# Nanobody design against a DUF4180 domain-containing protein

The binder covered a largely helical surface of a DUF4180 domain-containing protein from an uncultured Porphyromonas species, where acidic side chains lay beside a hydrophobic patch. All structures and binding effects described here were predicted by scoring computer models, and none was measured.

Target: MKVQTHQVGGRLLAEILSDQVILGTVEDALDLIGNMSYQGFDGVMVYEHNVPPEFFVLRNRLAGEILQKFAQYALSLTLIGDFGPYASPSLRDFIRESNARGQIRFVSTLEEALR

Starting nanobody: EVQLQASGGGLVQAGGSLRLSCAASGRTFSSYTMAWFRQAPGKEREFVTAISWNGGSTSYTDSVKGRFTISRDNAKNTVYLEMNSLKPEDTAVYYCATKESRSPFVTPLEEFYNYWGQGTQVTVSS

The two are predicted to dock like this:
Amino acid sequence: MKVQTHQVGGRLLAEILSDQVILGTVEDALDLIGNMSYQGFDGVMVYEHNVPPEFFVLRNRLAGEILQKFAQYALSLTLIGDFGPYASPSLRDFIRESNARGQIRFVSTLEEALR
Amino acid sequence: EVQLQASGGGLVQAGGSLRLSCAASGRTFSSYTMAWFRQAPGKEREFVTAISWNGGSTSYTDSVKGRFTISRDNAKNTVYLEMNSLKPEDTAVYYCATKESRSPFVTPLEEFYNYWGQGTQVTVSS
Repeated sequence: MKVQTHQVGGRLLAEILSDQVILGTVEDALDLIGNMSYQGFDGVMVYEHNVPPEFFVLRNRLAGEILQKFAQYALSLTLIGDFGPYASPSLRDFIRESNARGQIRFVSTLEEALR
Repeated sequence: EVQLQASGGGLVQAGGSLRLSCAASGRTFSSYTMAWFRQAPGKEREFVTAISWNGGSTSYTDSVKGRFTISRDNAKNTVYLEMNSLKPEDTAVYYCATKESRSPFVTPLEEFYNYWGQGTQVTVSS
């Protein structure tokens, strides 16, 4: 597992480079948040495969609970990937609303994540 | 339901070394992140170091990097802290703490640790 640092417009962003699920539970999210906040990061970028498929099934509340923890600790989260395979009207609305607020973003490329 | 016993503290001269141990009992140790915190007289408790459940990740506060080494022996349910080049500023009660986690990211935030040992006193004389 590797963490690559990006500095963008005065913000320090961590890109998580791992083949593993990193945000599988709320406890996993707290470990990541605590670690990144302590090092002074303003945001974290993870890939689609770093979350379990259950993340995209909104009725199980996993995504909502994880994202609430990122908001609570003022740490941005960006998910990079292709979210089309999970598409439902509720997920599309959730992604659109989340991207509009900007703290939690769903993007398709690293270049978009760094903007 | 996890019980932690910290030991190995004592009085040592500046420049000396100590090895602390934290033995765990109760539940299986192999799914737990382990950390050391310390509290000097009149100060807030602070993070020293942590090690992930499999030993694959470690973190150290800046003031101990290069001098302290954390390790674990899961067969013995024990975590060790090797402290070298000790300074008077290292004088504190050292606490081991743990939380259930298989994350490769170890947190230095004490509020996330669920089980705490009694602590062991380390005194470094000038």

Numbering is sequential along each chain, with no antibody scheme applied. The nanobody engaged mainly through its CDR3 loop, which ran from the target's Glu27 and Asp31, past a patch including Ile22, Leu32 and Met36, to Gly34, Tyr38 and Tyr73. Every mutation was made in the binder's CDR3, and each round was compared with the parent, the best design up to that point.

## 1. Thr107 to Asp

Mutating Thr107 to Asp was computed to be strongly unfavorable. The threonine had rested against the target's Gly34, and the variant could not be placed reliably. A carboxylate there probably paid to shed water while approaching the target's acidic Asp31.

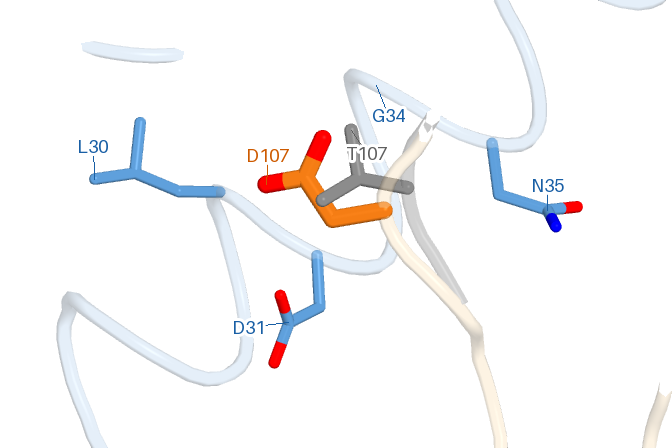
Thr107 to Asp, with the old side chain in gray, the new one in orange and the target's Leu30, Asp31, Gly34 and Asn35 in blue. Dashes in these pictures mark polar contacts in a single prediction; the text follows the consensus of the predictions, so the two can differ.

## 2. Phe105 to Ile

Phe105 to Ile ranked far worse, with no dependable binding mode. The ring had nestled among the target's Met1, Val3, Ile16, Ile22, Leu32, Asn35 and Met36. Isoleucine is also hydrophobic, but its shorter, branched shape presumably could not fill that pocket.

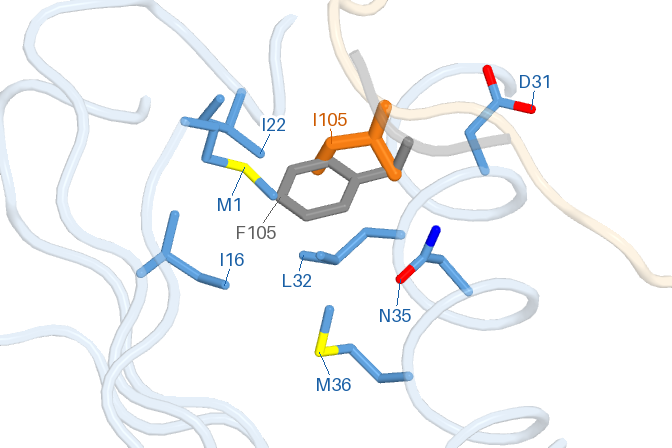
Phe105 to Ile, with the target's Met1, Ile16, Ile22, Leu32 and Met36.

## 3. Arg102 to Ser, Thr107 to Leu, Pro108 to Glu

Together, Arg102 to Ser, Thr107 to Leu and Pro108 to Glu badly underperformed in silico, leaving the complex uncertain. Arg102 had lacked a consistent partner, whereas Thr107 and Pro108 had lain against the target's Gly34 and Tyr38. Added bulk or charge may have disturbed that fit, but no single mutation could be blamed.

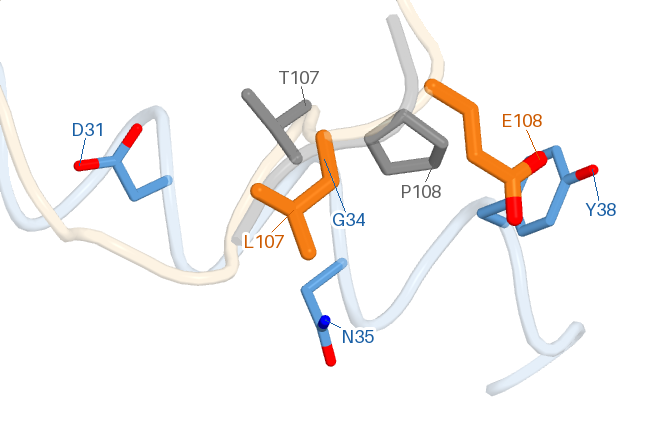
Pro108 to Glu and Thr107 to Leu, overlaid on the parent's pose beside the target's Gly34, Asn35 and Tyr38.

## 4. Phe105 to His

Phe105 to His was far inferior by the score, and the model found no convincing placement. Histidine kept a flat ring, but a smaller, polar one that likely suited the target's hydrophobic pocket poorly.

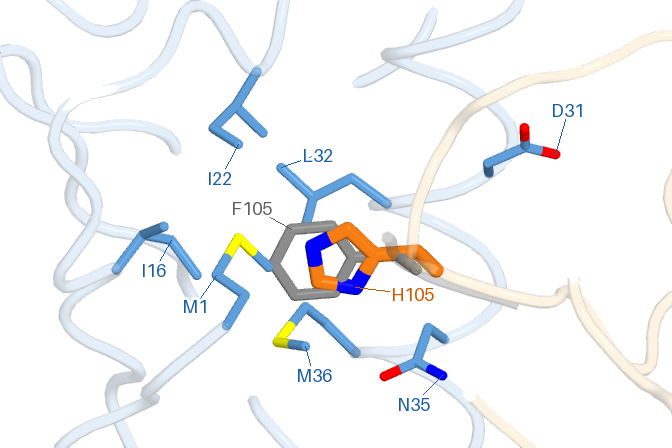
Phe105 to His, with the target's Met1, Ile16, Ile22, Leu32 and Met36.

## 5. Phe112 to Met

Phe112 to Met outperformed the parent in silico and was carried forward. Methionine kept the ring's contacts with the target's Leu30 and Tyr73 and added Gly34, while the binder's Leu109 gained contact with Tyr73. A flexible hydrophobic chain may have settled against the helix more easily than a rigid ring.

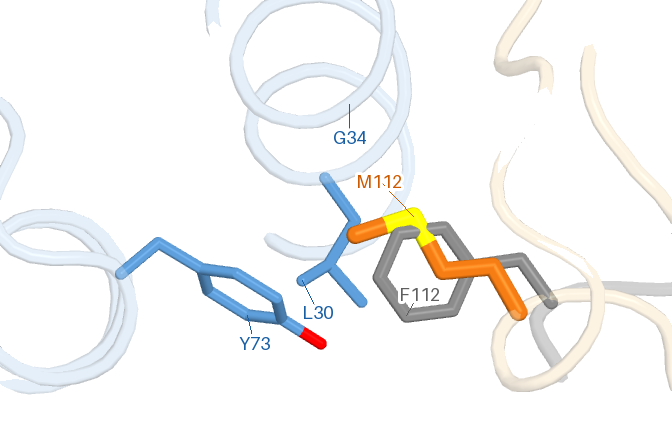
Phe112 to Met, with the target's Leu30, Gly34 and Tyr73.

## 6. Phe105 to Asp

The mutation of Phe105 to Asp ranked far worse and yielded no trustworthy complex. In this parent, the ring touched the target's Asp31 as well as the hydrophobic pocket. Aspartate would have left much of the pocket empty and set one negative charge near another.

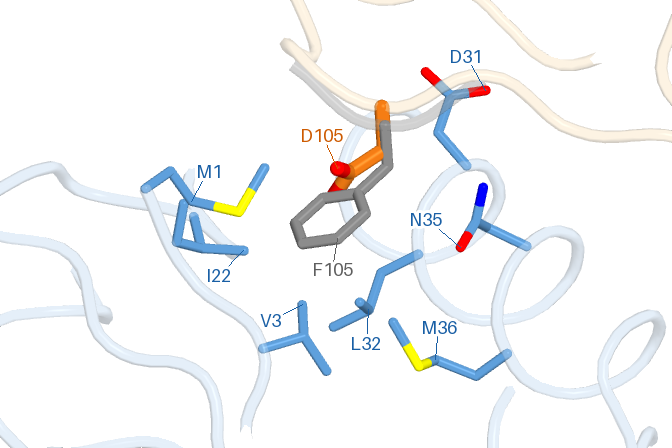
Phe105 to Asp, overlaid on the parent's pose with the target's Met1, Val3, Ile22, Asp31 and Leu32.

## 7. Ser101 to His, Phe105 to His, Leu109 to Ser

Combining Ser101 to His, Phe105 to His and Leu109 to Ser was computed to be highly unfavorable, with no reliable placement. Ser101 had hydrogen-bonded to the target's Asp31, and Leu109 had covered Gly34 and Tyr73. His105 alone had been very damaging in round 4, so little could be learned about the other two.

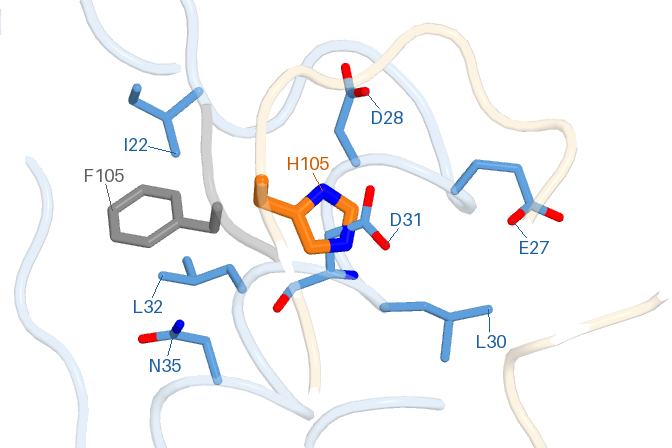
Phe105 to His, overlaid on the parent's pose with the target's Ile22, Asp31, Leu32 and Asn35.

## 8. Glu100 to Pro, Val106 to Ile, Asn114 to Asp

The variant carrying Glu100 to Pro, Val106 to Ile and Asn114 to Asp was superior by the score and became the parent. Position 100 still only grazed the target's Glu27, position 106 kept its backbone hydrogen bond to Asn35, and position 114 still had no consistent partner.

The new contacts came from neighbors. The binder's Lys99, already salt-bridged to the target's Glu27 and Asp31, added a hydrogen bond to the Glu27 backbone and packing against Asp31, while Ser103 met the target's Asp28. Proline may have stiffened the loop or helped by removing an acid near Glu27, but the credit could not be divided among the mutations.

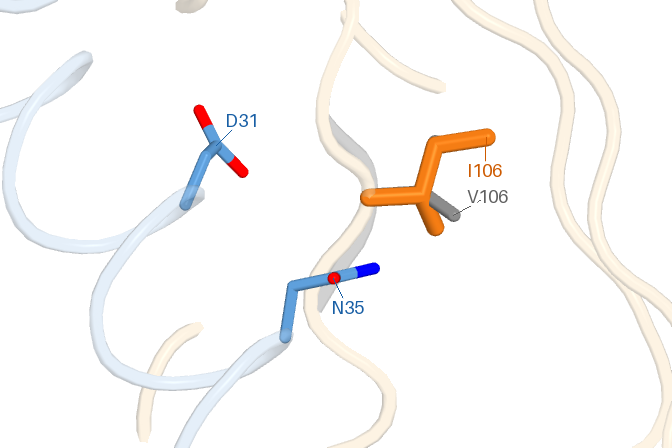
Val106 to Ile, with the target's Asp31 and Asn35.

## 9. Met112 to Phe

Reverting Met112 to Phe ranked worse. Both side chains reached the target's Leu30, Gly34 and Tyr73, so the contacts did not explain the difference. Methionine had nevertheless now been preferred in two backgrounds.

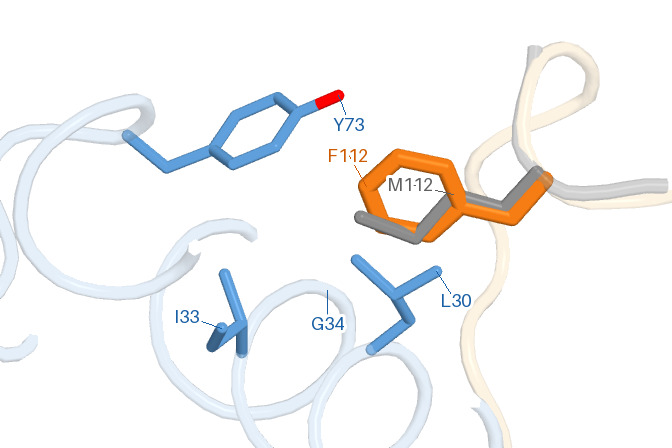
Met112 to Phe, with the target's Leu30, Ile33, Gly34 and Tyr73.

## 10. Pro104 to Ile, Ile106 to Leu, Leu109 to Gln

With Pro104 to Ile, Ile106 to Leu and Leu109 to Gln, the design underperformed severely in silico, and its position on the target became uncertain. Pro104 had touched the target's Met1 and Ile22, the Ile106 backbone had bonded to Asn35, and Leu109 had covered Gly34 and Tyr73. A looser loop or a more polar position 109 could each have contributed.

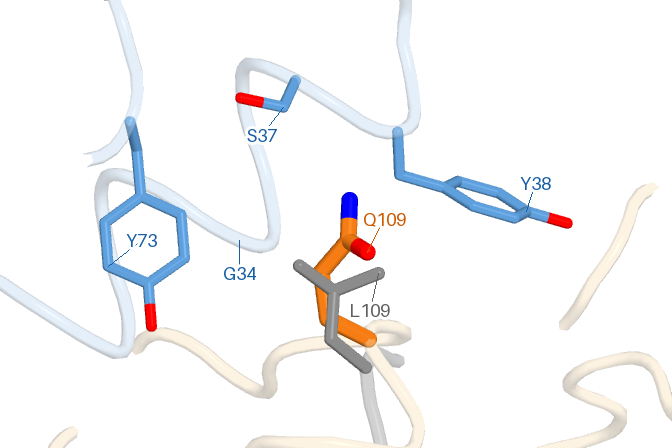
Leu109 to Gln, with the target's Gly34, Ser37, Tyr38 and Tyr73.

## 11. Pro100 to Gly

Pro100 to Gly was markedly inferior by the score and gave no credible binding mode. Proline had only brushed the target's Glu27, so lost packing seemed an insufficient explanation. Glycine allows more backbone freedom than proline or the original glutamate, and may have unsettled the loop.

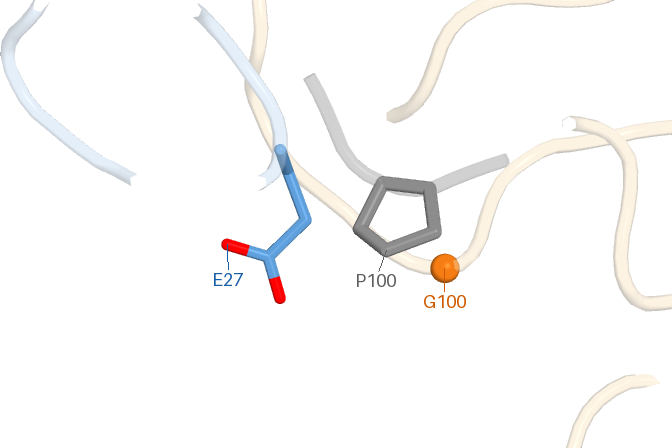
Pro100 to Gly, overlaid on the parent's pose beside the target's Glu27.

## 12. Arg102 to Tyr, Phe105 to Tyr, Pro108 to Ile

Arg102 to Tyr, Phe105 to Tyr and Pro108 to Ile together ranked far worse, without a well-defined complex. In the parent, the Arg102 backbone had bonded to the target's Asp28, Phe105 had filled the pocket, and Pro108 had met Tyr38. Burying a hydroxyl at 105 or losing proline's constraint at 108 were plausible causes, though this round separated none of the mutations.

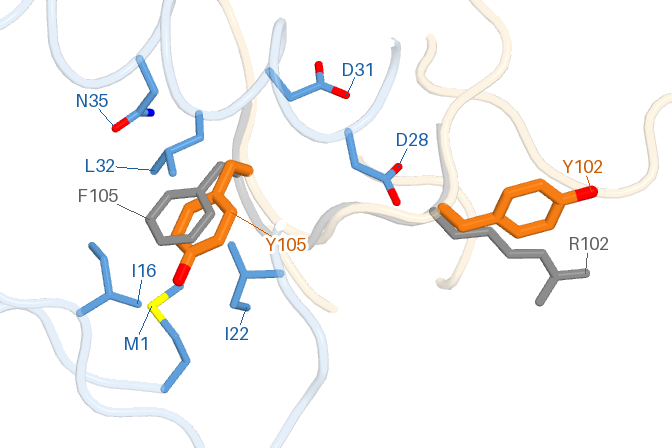
Phe105 to Tyr and Arg102 to Tyr, overlaid on the parent's pose with the target's Ile16, Ile22, Asp28 and Leu32.

## 13. Thr107 to Gln

Thr107 to Gln was computed to be unfavorable. Threonine had lain against the target's Asp31 and Gly34. Glutamine gave up Gly34 but hydrogen-bonded to Asp31 and the Leu30 backbone, while the binder's Pro108 reached Gly34 and its framework Phe47 reached Tyr38.

However, the contacts that Lys99 and Ser103 had gained in round 8 disappeared. The longer side chain apparently shifted the loop, at a cost its new hydrogen bonds did not repay.

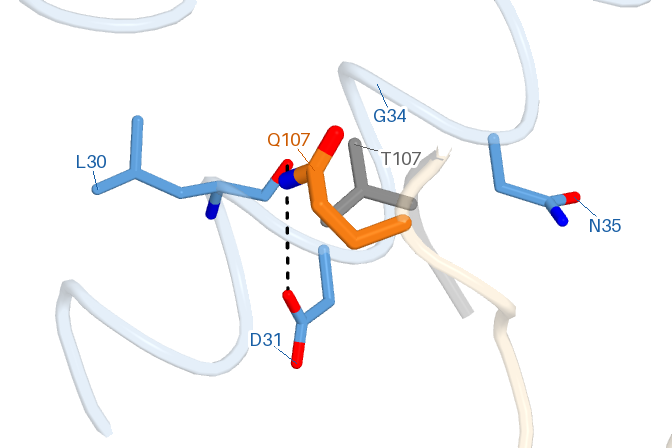
Thr107 to Gln, with the target's Leu30, Asp31, Gly34 and Asn35.

## 14. Pro108 to Tyr

Pro108 to Tyr underperformed the parent in silico. Tyrosine kept the contact with the target's Tyr38 and, having the backbone NH that proline lacks, hydrogen-bonded to the Gly34 backbone. Again Lys99 and Ser103 lost their round 8 gains, suggesting that a local benefit had displaced another part of the loop.

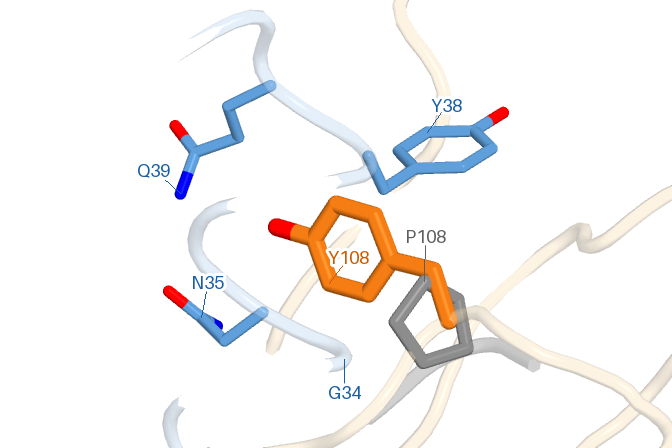
Pro108 to Tyr, with the target's Gly34, Asn35, Tyr38 and Gln39.

## 15. Arg102 to Tyr

On its own, Arg102 to Tyr ranked better and was kept. Both residues hydrogen-bonded to the target's Asp28 through their backbone, so the contacts left the gain unexplained. The result did suggest that the loss in round 12 had come from position 105, position 108 or both.

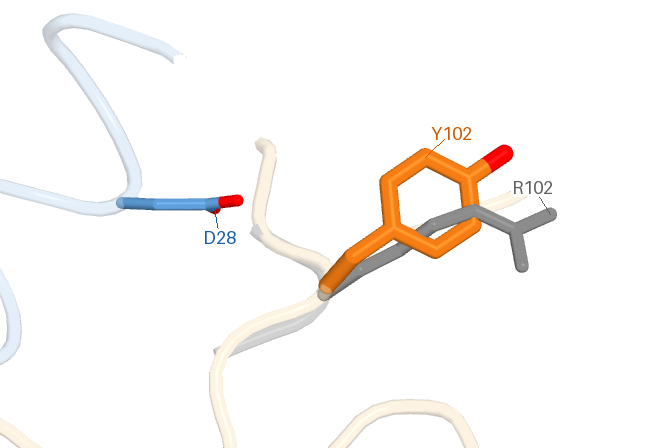
Arg102 to Tyr, with the target's Asp28.

## 16. Leu109 to Glu

Leu109 to Glu was computed to be very unfavorable, and the binder could no longer be placed with confidence. Leucine had covered the target's Gly34 and Tyr73, which offered a carboxylate no compensating charge. A need for hydrophobic cover would also fit the earlier combinations containing serine or glutamine here.

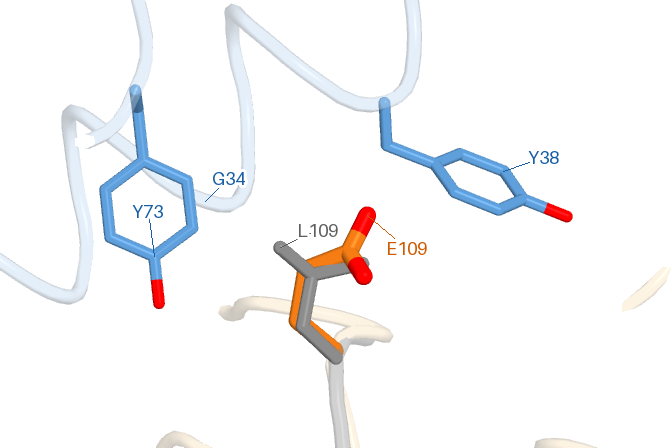
Leu109 to Glu, overlaid on the parent's pose with the target's Gly34, Tyr38 and Tyr73.

## 17. Asp114 to Asn

Returning Asp114 to Asn left the score essentially level, and the parent was retained. Aspartate had sat near the like-charged Glu27 of the target, while asparagine had no consistent partner. Any repulsion seemed minor, and Asp114 had probably added little in round 8.

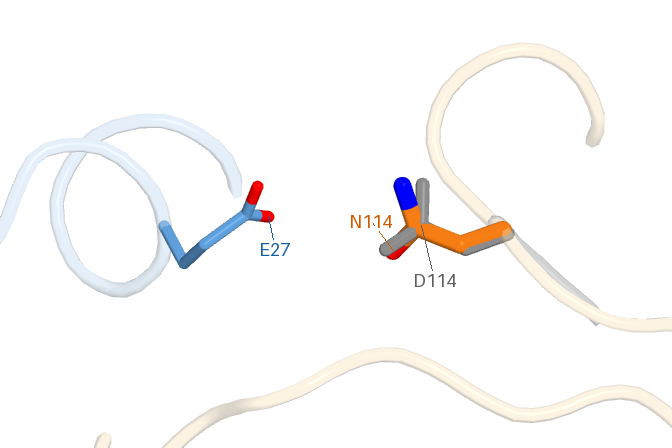
Asp114 to Asn, with the target's Glu27.

## The final design

The best design came from round 15 and carried Glu100 to Pro, Arg102 to Tyr, Val106 to Ile, Phe112 to Met and Asn114 to Asp. It ranked far better than the starting nanobody, with a confidently predicted interface.

Final sequence: EVQLQASGGGLVQAGGSLRLSCAASGRTFSSYTMAWFRQAPGKEREFVTAISWNGGSTSYTDSVKGRFTISRDNAKNTVYLEMNSLKPEDTAVYYCATKPSYSPFITPLEEMYDYWGQGTQVTVSS

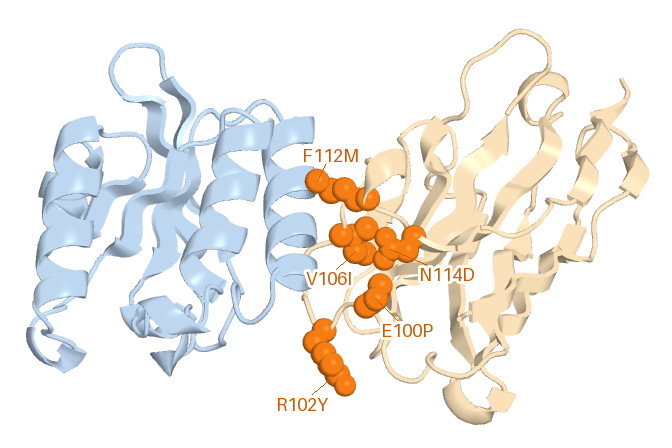
The final complex, with the target in pale blue, the binder in pale orange and side chains that differ from the start as orange spheres.

## What the target wants from a binder

The predictions favored phenylalanine at binder position 105, filling the target's pocket around Ile16, Ile22, Leu32 and Met36; smaller, polar and charged replacements all fared much worse. Along the helix, they favored compact Thr107 over the target's Gly34, Pro108 against Tyr38, and hydrophobic Leu109 and Met112 near Tyr73.

At the target's acidic Glu27, Asp28 and Asp31, the best models used the positive charge of Lys99, a hydrogen bond from Ser101 and packing from Ser103. Pro104 bordered the pocket, and the backbone at 106 bonded to the target's Asn35. None of these positions was mutated alone, so their side-chain needs remained less certain. Tyrosine was preferred to arginine at 102, while Asp and Asn served about equally at 114.

The predictions argued against acids at 105, 107 or 109, glycine in place of Pro100, and larger residues at 107 or 108 that gained hydrogen bonds at the expense of the Lys99 and Ser103 contacts.